Interviewer: What surface does this minibinder cover?

Designer: A patch of strands and loops on a bacterial carboxyltransferase domain-containing protein, mixing aromatic rings, prolines and arginines. All structures and effects on binding here are computed, and none has been tested experimentally.

Interviewer: The target sequence is: MTLSPLGDSALVLSLGTTVDDATLARVRAVTNALQVPPLPGVVDVVPAFATVTVFFDVAKIGAYDGFVQQVNARAERAAETILRASGGGRTVEIAVCYGGEYGPDLSEVAHGAGVRPEQVIAWHTEASYRVNAIGFVPGFAYLGGLPVKLHLPRRRTPRPKVPAGAVGIGGDQTGVYPLATPGGWNLIGRTPQRLFDPTRAHPALLHAGDRVRFRAITPEEFVAWK

The starting binder, our first reference, is: SEKEVSEVMKKFVDKLYDLEEKYPEISPLTYLRLEDLFLALALFLGNGIADFTIEQVREYAEEITDNKDLIDLVVDSYKEVEKVL

What does Leu16Trp do in the binder's first helix?

Designer: It is predicted to be strongly deleterious. Leu16 only grazes target Arg154, and with tryptophan the binder cannot be placed reliably. The large ring may simply not fit.

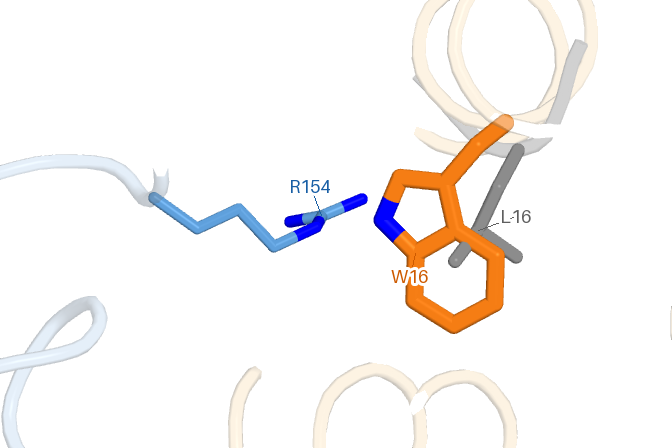
Leu16Trp overlaid on the reference pose near target Arg154, with the old side chain gray, the new one orange and the target blue. In every panel, a dashed line is a polar contact in that particular model; the discussion ignores those that don't recur across predictions.

Interviewer: And Lys10Ala + Leu37Gln + Leu43Gln, across the first two helices?

Designer: The predicted effect is neutral, so the reference stays. Ala10 gives up lysine's contact with target Thr157. Leu37 lay against target Phe136, whereas Gln37 hydrogen-bonds to the target's Tyr142 and the backbone of Phe136 and Val137. Gln43 bonds to the backbone of target Ala180. The binder shifts, however, and its Ala40 and Phe44 leave Phe136, so polar gains may offset lost packing.

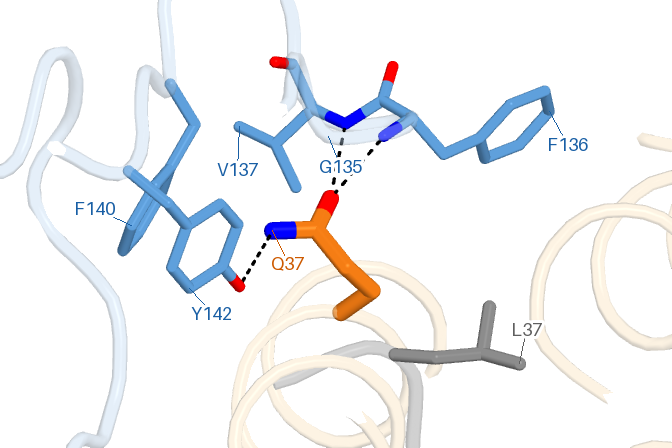
Leu37Gln with target Gly135, Phe136, Val137, Phe140 and Tyr142.

Interviewer: What about Leu41Met in the second helix?

Designer: It is predicted to be deleterious. Leu41 rests against target Phe136, and the variant has no dependable pose. Branched leucine may fit that ring better than flexible methionine.

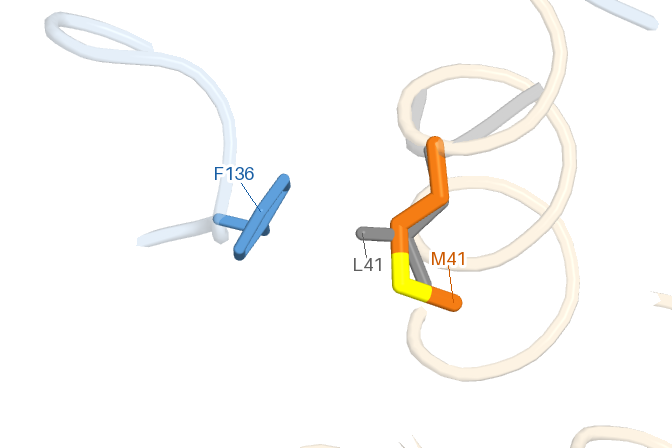
Leu41Met beside target Phe136.

Interviewer: And the same exchange nearby, Leu39Met?

Designer: This one is predicted to be beneficial and becomes the reference. Leucine touches target Pro158, Pro182 and Gly183, while methionine keeps only the prolines. It may settle between their rings more comfortably, though the contacts alone don't explain the gain.

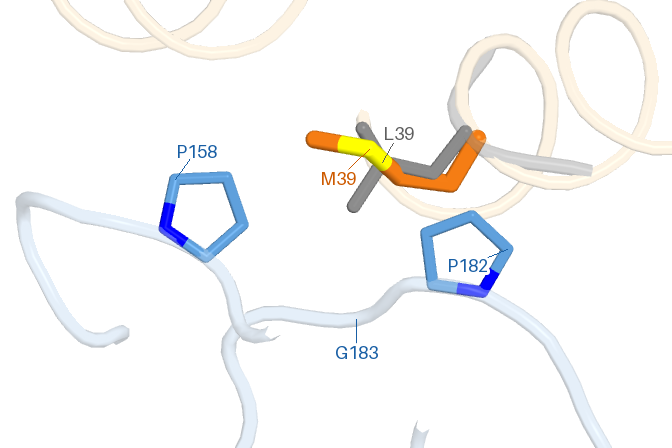
Leu39Met with target Pro158, Pro182 and Gly183.

Interviewer: How does Tyr17Trp + Glu25Ile + Glu35Asp fare?

Designer: The prediction is strongly deleterious, with no reliable placement. In the reference, first-helix Tyr17 lies against target Arg154 and Arg156, second-helix Glu35 forms a salt bridge with Arg154, and loop residue Glu25 makes no lasting contact. A bulkier ring or shorter acid could disturb the fit around Arg154, but neither is isolated.

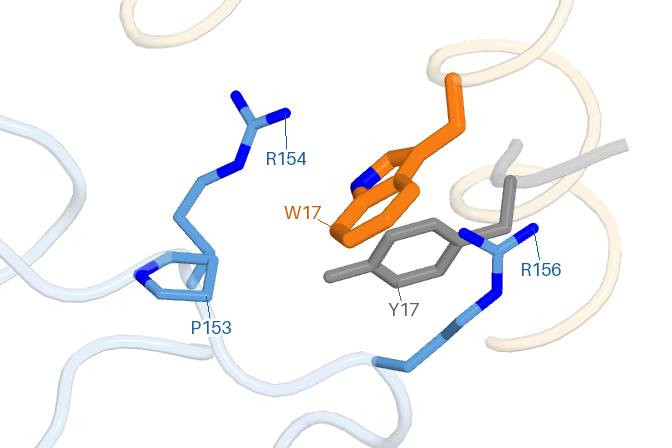
Tyr17Trp with target Pro153, Arg154 and Arg156.

Interviewer: What does Glu35Leu do alone?

Designer: It is predicted to be highly deleterious, and the binding mode becomes uncertain. Leucine cannot replace glutamate's salt bridge to target Arg154, which suggests that this charge pairing matters.

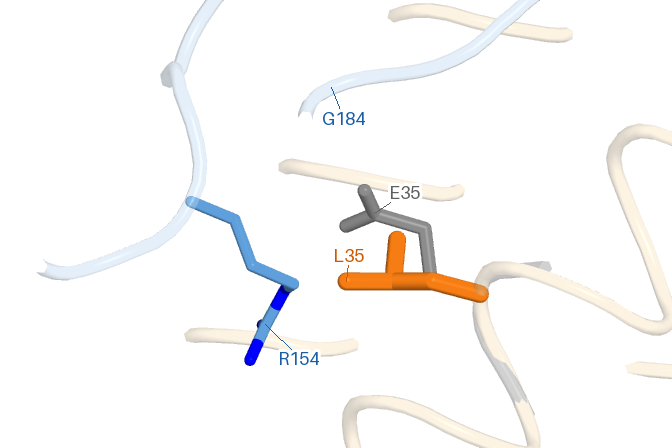
Glu35Leu overlaid on the reference pose, with target Arg154 and Gly184.

Interviewer: And Lys10His + Glu25Lys + Glu35Asp?

Designer: Together they are predicted to be strongly deleterious. Lys10 lies along target Arg156 and Thr157, whereas histidine only brushes Thr157 and Pro158. Binder position 25 still has no stable contact. Asp35 keeps the salt bridge to target Arg154, so that bridge alone is not enough, and the responsible mutation is unclear.

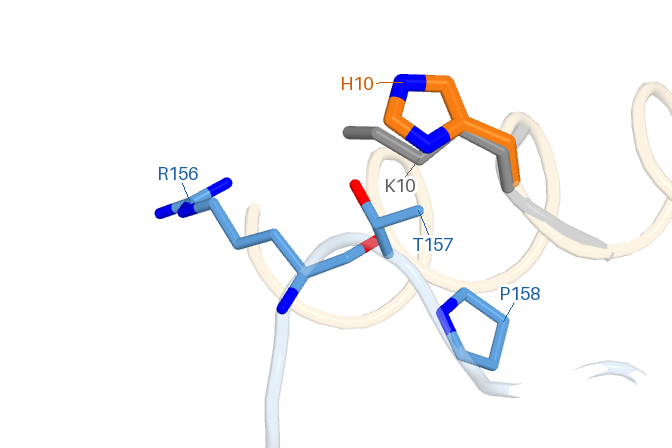
Lys10His with target Arg156, Thr157 and Pro158.

Interviewer: What about Tyr17Leu + Arg33Asn?

Designer: That pair is predicted to be severely deleterious, leaving no trustworthy pose. Leucine removes the ring lying against the target arginines and its hydrogen bond to the Arg154 backbone. In the second helix, Arg33 reaches target Ala133 and Tyr142, which asparagine may be too short to do. Either loss could matter.

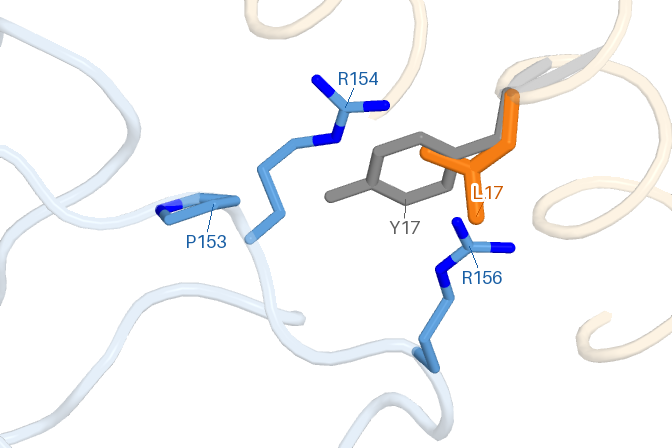
Tyr17Leu overlaid on the reference pose, with target Pro153, Arg154 and Arg156.

Interviewer: And Tyr17Phe + Phe44Tyr?

Designer: The variant is predicted to be beneficial, and both mutations join the reference. Phe17 loses the backbone hydrogen bond but still lies against target Arg154 and Arg156, suggesting that the ring matters more than the hydroxyl. Second-helix Tyr44 touches target Phe136, as phenylalanine did. These contacts don't reveal which change helps.

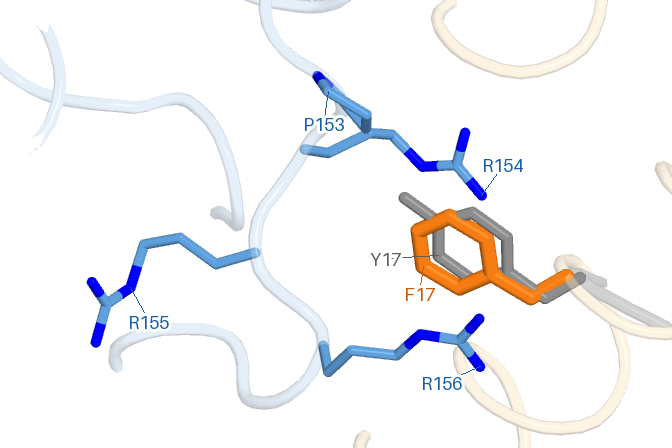
Tyr17Phe with target Pro153, Arg154, Arg155 and Arg156.

Interviewer: What happens with Leu43Tyr?

Designer: It is predicted to be beneficial and is carried forward. Tyrosine keeps leucine's contacts with target Thr181 and Pro182 and adds a hydrogen bond to the Ala180 backbone. Aromatic rings pair well with proline, which may contribute. Elsewhere, binder Asp14 gains a salt bridge to target Arg156, and binder Asp36 settles against target Trp185.

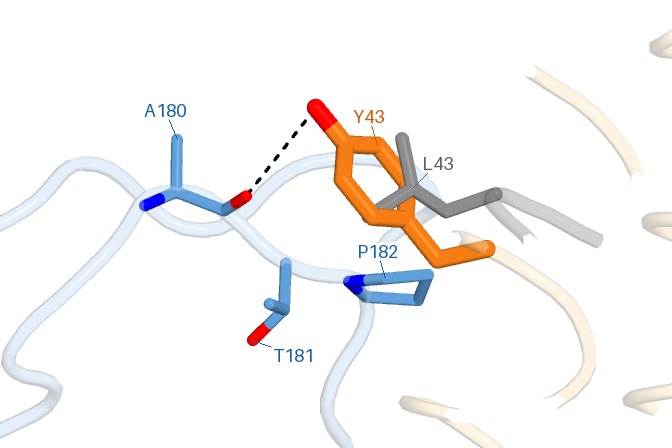
Leu43Tyr with target Ala180, Thr181 and Pro182.

Interviewer: How about Phe17Tyr + Ser27Asp + Glu35Gln?

Designer: The predicted effect is deleterious. Tyr17 regains its bond to the backbone of target Arg154, and binder loop position 27 has no persistent contact either way. Gln35 replaces the salt bridge to Arg154 with a hydrogen bond. Losing that charge is a plausible cause, though the other mutations may contribute.

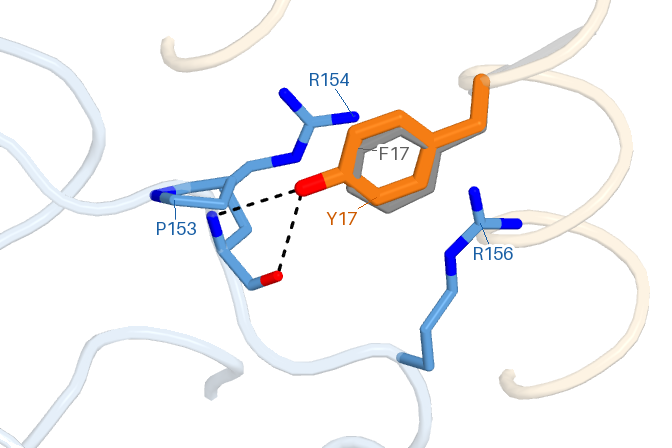
Phe17Tyr with target Pro153, Arg154 and Arg156.

Interviewer: And Asp36Asn + Met39Tyr, both in the second helix?

Designer: They are predicted to be strongly deleterious. Asp36 hydrogen-bonds to target Tyr142 and Trp185, while asparagine keeps only the Tyr142 bond. Tyr39 touches target Pro158, Pro182 and Gly183. Binder Arg33 picks up target Phe49, but binder Leu32 loses Tyr142 and Arg154. The cost could come from weaker polar anchoring or from the bulk of the new ring.

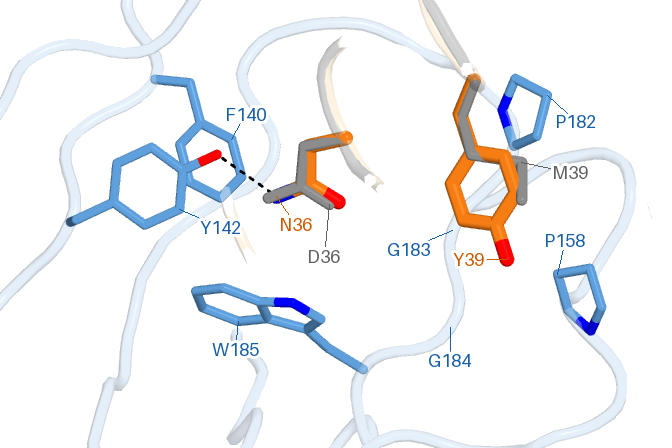
Asp36Asn + Met39Tyr with target residues including Tyr142, Pro158, Pro182 and Trp185.

Interviewer: What does the reversal Met39Leu do?

Designer: It is predicted to be neutral, so methionine stays. Leucine touches both target prolines and regains Gly183. Methionine's earlier advantage apparently depends on the surrounding sequence.

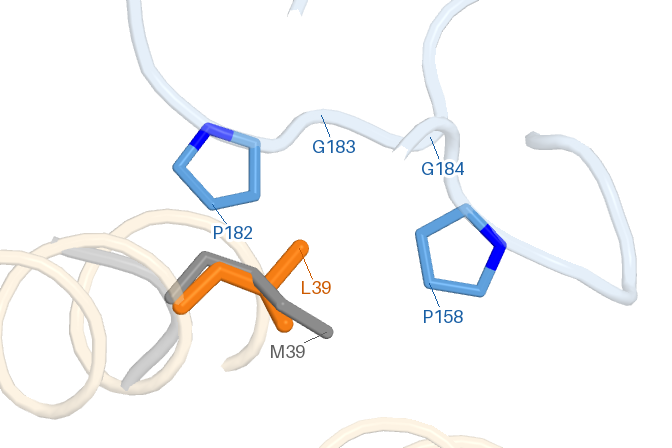
Met39Leu with target Pro158, Pro182, Gly183 and Gly184.

Interviewer: And Lys10Arg + Glu35Arg?

Designer: A strongly deleterious effect is predicted, and the binder finds no convincing position. Arg10 preserves the charge of the lysine beside target Thr157, but Arg35 puts a positive charge where glutamate paired with target Arg154. Repulsion is the likely explanation, although the two changes aren't separated.

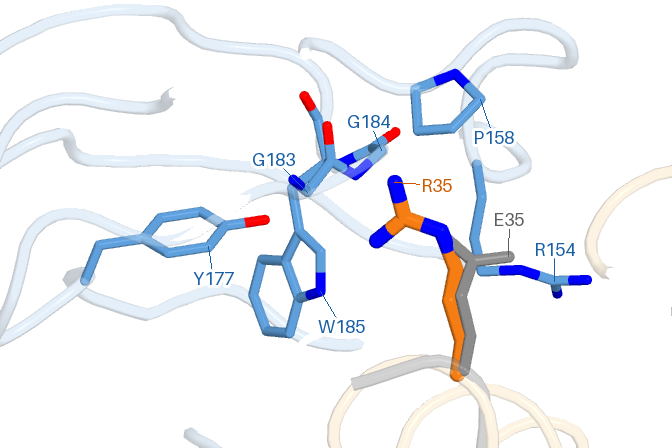
Glu35Arg overlaid on the reference pose, with target residues including Arg154, Tyr177 and Trp185.

Interviewer: What about Ser6Tyr + Arg33Met + Met39Leu?

Designer: This combination is predicted to be beneficial and becomes the reference. First-helix Ser6 hardly reaches target Pro160, whereas tyrosine rests against it and hydrogen-bonds to the Pro158 backbone. Met33 keeps arginine's contact with target Tyr142 and adds Phe49 and Ala133, a largely nonpolar patch that should suit it. Leu39 touches target Pro182 and Gly183 but leaves Pro158. Binder Phe17 also gains target Arg155, while binder Val13 loses Arg156. Since Met39Leu alone is neutral, the gain probably involves one or both of the others.

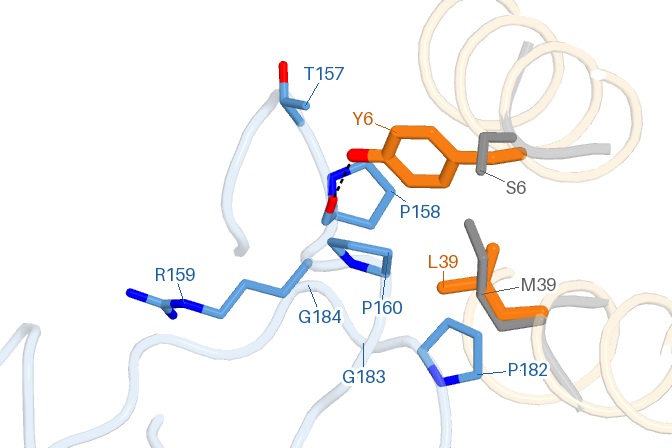
Ser6Tyr + Met39Leu with target residues including Pro158, Pro160, Pro182 and Gly183.

Interviewer: Which design comes out best overall?

Designer: That one, which is predicted to bind far better than the start and has a confidently modelled interface. It carries Ser6Tyr + Tyr17Phe + Arg33Met + Leu43Tyr + Phe44Tyr, with position 39 back at leucine.

Its sequence is: SEKEVYEVMKKFVDKLFDLEEKYPEISPLTYLMLEDLFLALAYYLGNGIADFTIEQVREYAEEITDNKDLIDLVVDSYKEVEKVL

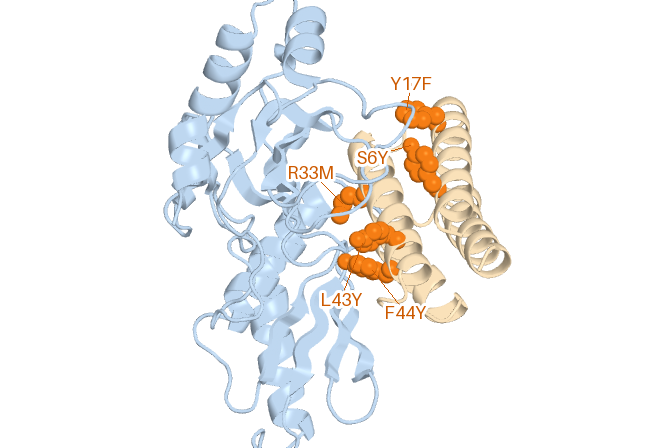
The final complex, with the target pale blue, the binder pale orange and side chains that differ from the start as orange spheres.

Interviewer: So what does this target want from a binder?

Designer: The predictions favor acidic anchors surrounded by nonpolar packing. Binder Glu35 and Glu20 pair with target Arg154, Asp14 pairs with target Arg156, and Asp36 bonds to target Tyr142 and Trp185, which binder Leu32 also touches. The binder's Leu37, Ala40, Leu41, Tyr44, Phe52 and Tyr60 enclose target Phe136.

Along the target's loops, they favor binder rings: Phe17 against the arginines, and Tyr6 and Tyr43 against prolines. Tyr43's hydrogen bond is absent from the final model, so its packing may matter more. Methionine suits binder position 33 in the best combination, and either leucine or methionine serves at 39.

They argue against removing or reversing the charge at binder position 35, against tryptophan at 16 and against methionine at 41. Leucine or tryptophan at 17, asparagine at 33 or 36, aspartate at 35 and tyrosine at 39 also look risky, though each appears only alongside other mutations.